# Nanobody variants against a Halomonadaceae Secretin/TonB short N-terminal domain-containing protein

The starting design is a 123-residue nanobody (VHH) modelled against a Secretin/TonB short N-terminal domain-containing protein from Halomonadaceae. All structures and binding effects here come from computation, not measurement.

Target sequence: MTAHTRPCAILLIAALMTGGCSATTSHAPAAPQGACDRVADYAIPAQRFDETAQQLAHATGCFIRTDLSRTGAIPVQPVTGTMSLRQALERALQGTGLSITDHRPDTLTVY

Starting design: QVQLQESGGGLVQPGGSLRLSCAASGFTFSDYWMSWVRQAPGEGREWVSDISPSGSLTFYADSVKGRFTIARDNVKNTLYLLMDSLKSDDTAVYYCARSEGFFGPSPRGYDHWGQGTQVTVSS

Numbering runs sequentially along each chain, without an antibody scheme. Binder W33, W47, D50, L57 and F59 face the target helix spanning D50 to H58. CDR3 reaches both this helix and the target strand F63 to R65, with binder G101 and F103 making backbone hydrogen bonds to target T66 and I64, respectively. Each step edits the parent, the best design so far.

## Step 1: P105L

Binder P105, in CDR3, rests against target H58. With leucine here, computed binding goes down. Leucine still meets H58, but binder G104 loses its hydrogen bond to target Q54, and binder F59 leaves target Q55. Proline's ring probably helps hold the loop in shape.

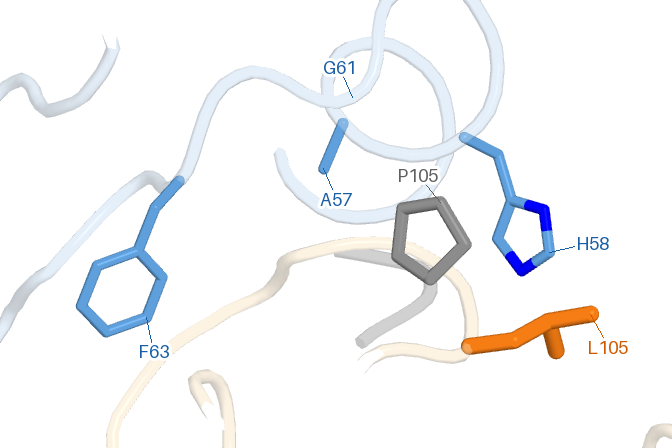
P105L beside target A57, H58, G61 and F63, with the old side chain gray, the new one orange and target residues blue. These views use one predicted model apiece and draw its polar contacts as dashes; the text follows the consensus of the predictions, so the two can differ.

## Step 2: F103E

Binder F103 sets its ring among target D50, A53, Q54, I64 and L68. The predicted effect of glutamate is strongly negative, and the binder cannot be placed reliably. Burying a negative charge in this partly nonpolar pocket, beside target D50, is likely costly.

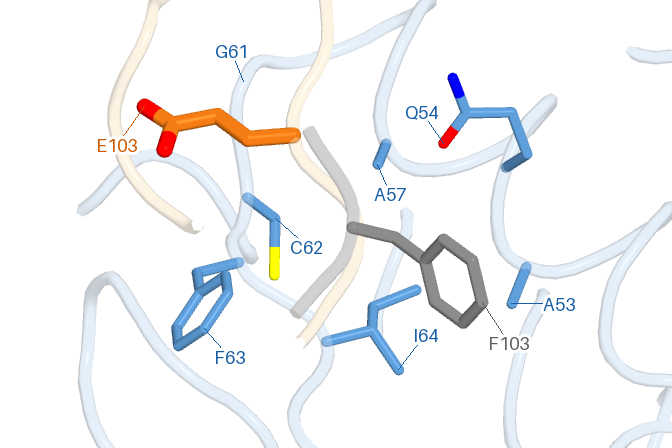
F103E with target A53, Q54, F63 and I64.

## Step 3: W33R

In CDR1, W33 lies across target D50, E51 and Q54 and hydrogen-bonds to that D50. The arginine variant is inferior by the score. Of those partners, arginine keeps only Q54, forming no salt bridge to either acid. Binder S56 and L57 gain helix contacts, but G104 loses its hydrogen bond. The broad indole seems to suit this surface better than a flexible cation.

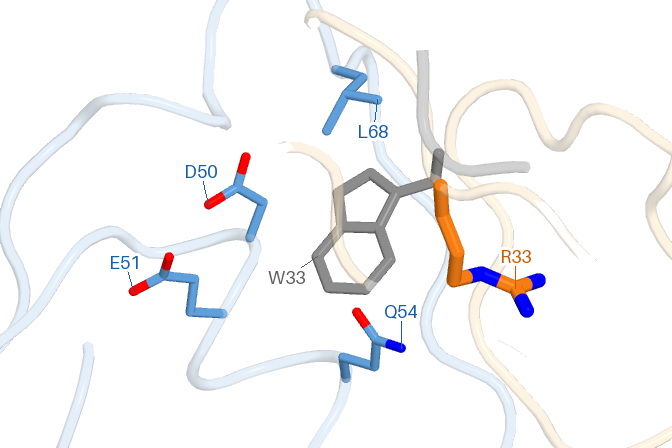
W33R with target D50, E51, Q54 and L68.

## Step 4: G104N

Binder G104, in CDR3, hydrogen-bonds through its backbone to target Q54. Asparagine sends computed binding far down, leaving no dependable model of the complex. The loop may need glycine's small size or its unusual backbone freedom.

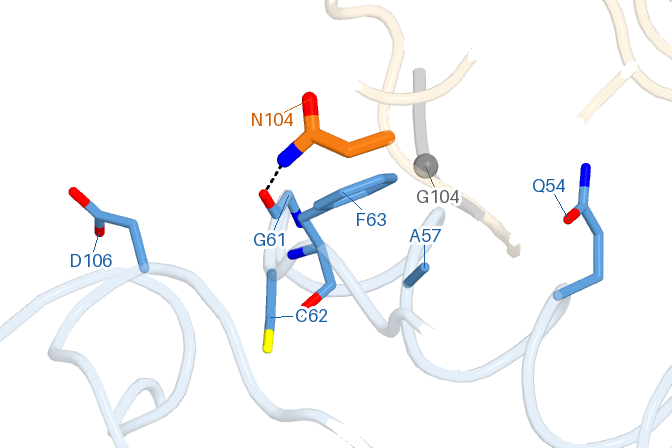
G104N with target Q54, A57, G61 and F63.

## Step 5: G104M

Methionine replaces the same glycine, whose backbone bonds to target Q54. The predicted effect is negative. The new side chain reaches target G61 and F63, but the hydrogen bond disappears. Added nonpolar contact apparently does not repay disturbing the backbone.

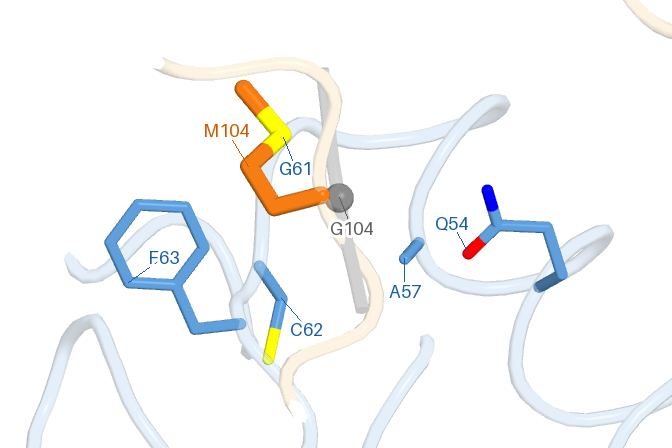
G104M with target Q54, G61 and F63.

## Step 6: G104R

This edit puts a long, charged side chain on binder G104, the backbone partner of target Q54. Computed binding goes down. Arginine leans on target F63, which binder S106 no longer touches, and the bond to Q54 is lost. A new hydrogen bond from binder S56 to target E51 seems insufficient compensation.

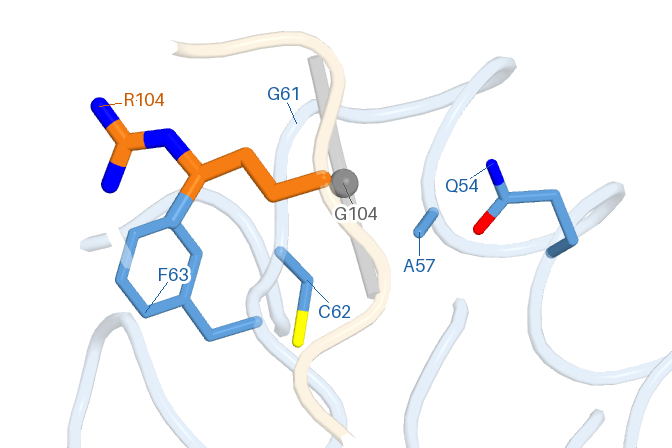
G104R with target Q54, A57 and F63.

## Step 7: F59Q

In CDR2, F59 covers target Q54, Q55 and H58. The glutamine variant is far inferior by the score. Its placement is too uncertain for contacts to be read, but a flexible amide plausibly cannot replace a flat ring against the helix.

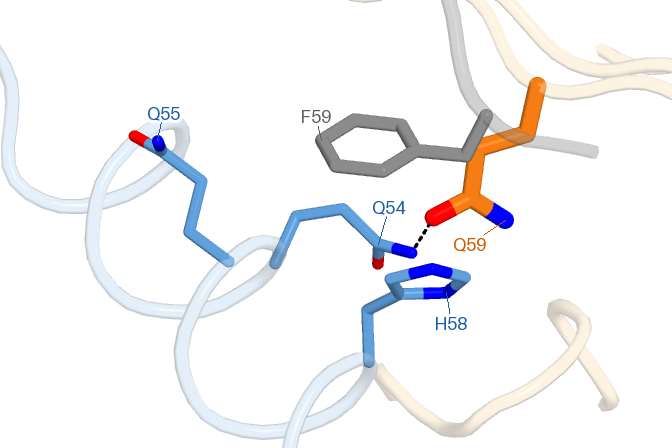
F59Q with target Q54, Q55 and H58.

## Step 8: F59S

Serine removes the ring that binder F59 lays over target Q54, Q55 and H58. The predicted effect is negative. Serine hydrogen-bonds to Q54, but binder G104 loses its own bond to that residue, and binder F103 no longer nestles against target I64. A small polar group appears to be a poor trade for broad coverage.

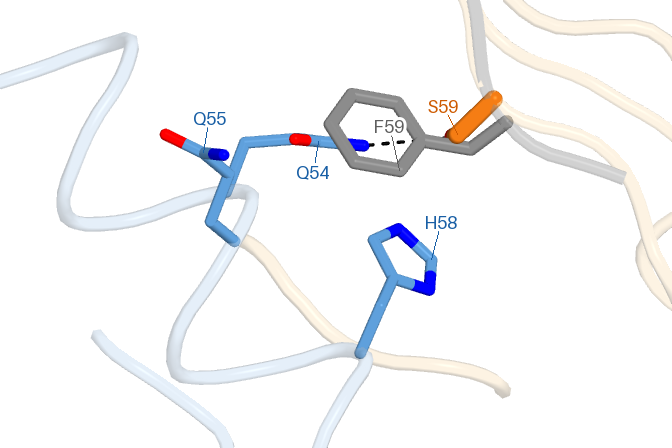
F59S with target Q54, Q55 and H58.

## Step 9: F103L

Leucine replaces binder F103, whose ring touches target D50, A53, Q54, I64 and L68. Computed binding goes up sharply, and this variant becomes the parent.

Leucine keeps target Q54, I64 and L68, along with the backbone bond to I64. Binder P105 gains contact with target F63, while binder D50 loses its hydrogen bond to target Q54. Although it touches less, the smaller, branched side chain may fit more comfortably between helix and strand.

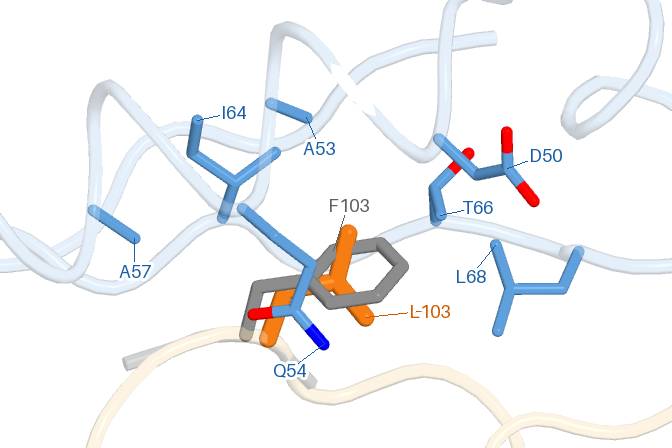
F103L with target D50, A53, Q54, I64 and L68.

## Step 10: L57R

Binder L57, in CDR2, sits against target E51. Arginine here is far inferior to the new parent by the score. It forms a salt bridge with E51 and a hydrogen bond to target Q47, while binder L103 loses its packing against target I64. The local contacts look favorable and do not explain the drop, though the change in CDR3 may contribute.

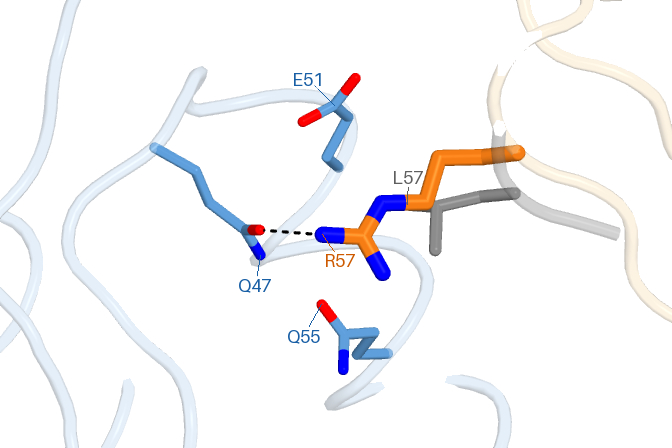
L57R with target Q47, E51 and Q55.

## Step 11: L103P

Binder L103 contacts target Q54, I64 and L68 and pairs with the I64 backbone. Proline has a large negative predicted effect. The binder shifts, and residue 103 touches only target F63. Binder F102 leaves the strand, and binder E100 replaces G101 as the partner of target T66. Proline lacks a backbone NH, which probably disrupts the strand pairing.

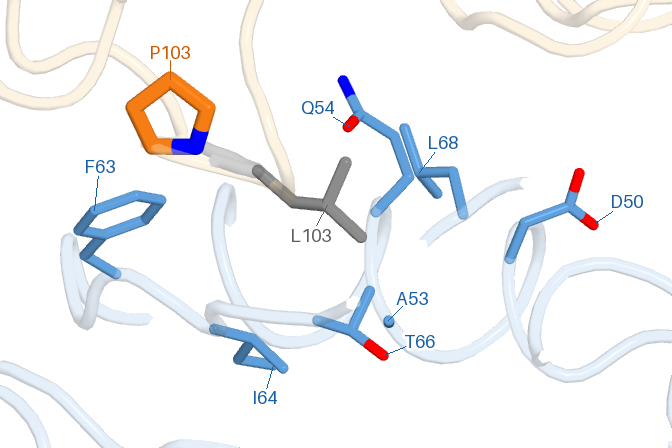
L103P with target Q54, F63, I64, T66 and L68.

## Step 12: G104L

In the F103L parent, binder G104 still bonds to target Q54. With leucine, computed binding goes down steeply. The binder moves, the new side chain only grazes target Q54, F63 and I64, and binder F102, L103 and P105 each lose contact with a target strand residue. As with the other replacements for this glycine, a side chain seems to disturb the loop's fit.

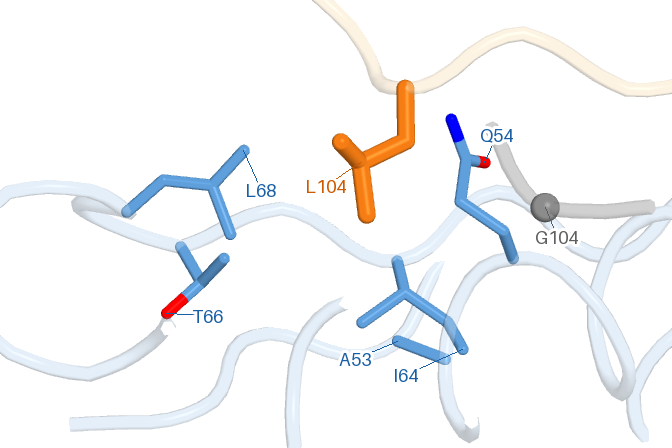
G104L, with the old binder laid onto the new pose, near target A53, Q54, I64, T66 and L68.

## Step 13: F59L

This edit swaps the aromatic ring of binder F59, over target Q54, Q55 and H58, for an aliphatic group. The result is far inferior by the score. Leucine retains both glutamines but misses H58. Binder D50 regains target Q54 and binder P105 reaches target G61, while CDR3 loses packing against target I64 and T107. Hydrophobicity alone seems insufficient without the ring's reach.

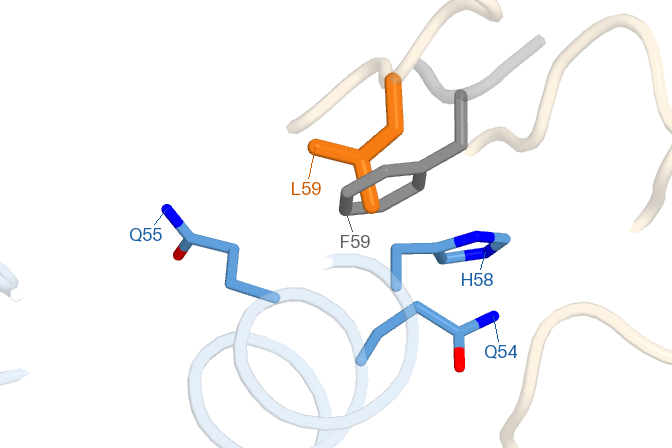
F59L with target Q54, Q55 and H58.

## Step 14: F102L

In the parent's CDR3, F102 lies against target F63, R65 and T107. The predicted effect of leucine is positive, so the edit is carried forward with F103L. Leucine keeps F63 and R65 and gives up T107. No new contact explains the gain, though a smaller nonpolar group may sit more easily on the strand.

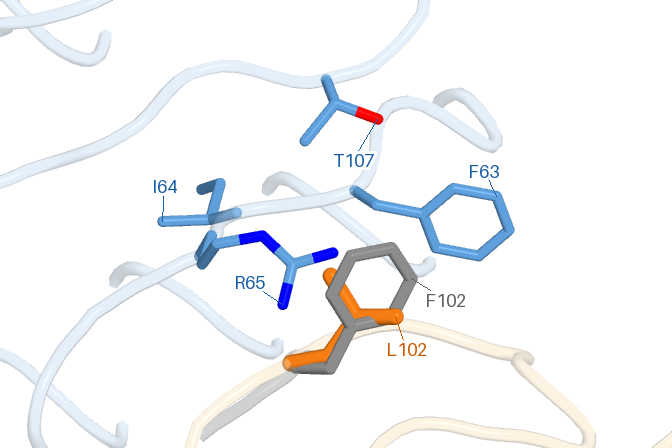
F102L with target F63, I64, R65 and T107.

## Step 15: S99L

Binder S99, early in CDR3, only brushes target L68. The leucine variant is superior by the score and becomes the parent. Leucine settles against L68, while binder L57 gains target Q55 and binder L103 gains target A53. The edit probably extends the nonpolar cluster around target L68.

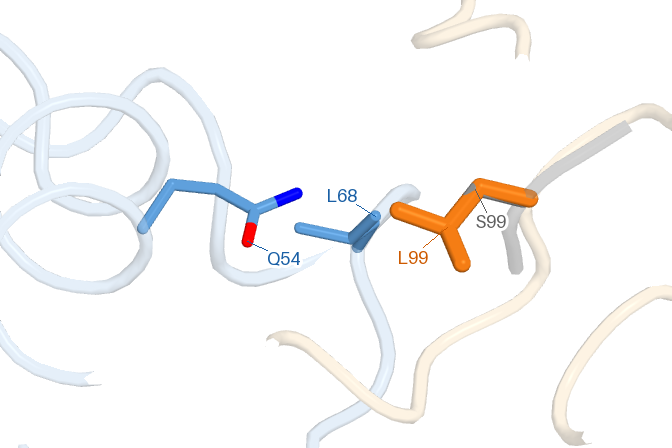
S99L with target Q54 and L68.

## Step 16: L99F

Phenylalanine enlarges binder L99, which rests on target L68. Computed binding goes down, so leucine stays. The ring meets target Q54 instead of L68, suggesting that it is too bulky for a space that serine underfills and leucine fits.

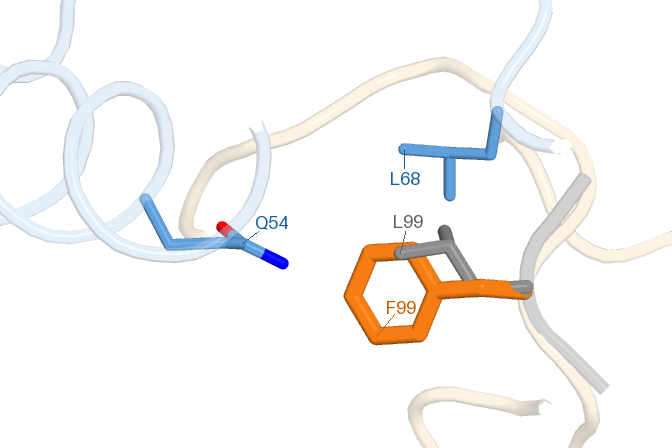
L99F with target Q54 and L68.

## Step 17: D50T

The binder's D50, in CDR2, hydrogen-bonds to target H58. For threonine, the predicted effect is strongly negative. It finds no stable partner on the target, and the binder shifts. Binder W47 and P105 both lose H58, and binder L103 trades packing against target I64 for target D50. The binder's carboxylate likely helps position the histidine among its other partners.

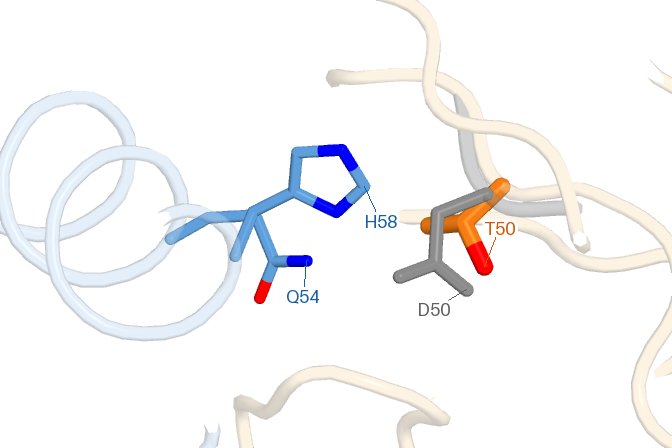
Binder D50T with target Q54 and H58.

## The final design: S99L/F102L/F103L

The best design of the series carries S99L/F102L/F103L. It is far superior to the start by the score, and its interface is predicted with confidence.

Final sequence: QVQLQESGGGLVQPGGSLRLSCAASGFTFSDYWMSWVRQAPGEGREWVSDISPSGSLTFYADSVKGRFTIARDNVKNTLYLLMDSLKSDDTAVYYCARLEGLLGPSPRGYDHWGQGTQVTVSS

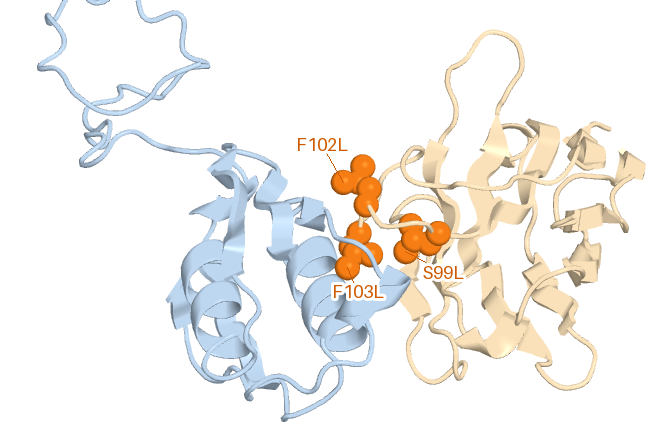
The whole final complex, with the target pale blue, the binder pale orange and the S99L/F102L/F103L side chains as orange spheres.

## What this target wants from a binder

The predictions favor medium-sized nonpolar side chains in CDR3: leucine at 99 against target L68, at 102 against target F63 and R65, and above all at 103, between helix and strand. Leucine outranks phenylalanine at each. They also favor a loop that keeps its backbone bonds to target Q54, I64 and T66, with glycine at binder position 104 and proline at 105.

Along the helix, the predictions prefer aromatics, with binder W33 over target D50, E51 and Q54, and binder F59 over target Q54, Q55 and H58. That histidine also contacts binder W47 and hydrogen-bonds to binder D50, where aspartate is much preferred to threonine.

On the binder, the predictions argue against glutamate or proline at 103, side chains at 104, and losing the rings at 33 or 59. They also disfavor arginine at 33 or 57, despite the acidic target residues nearby and even when a salt bridge forms.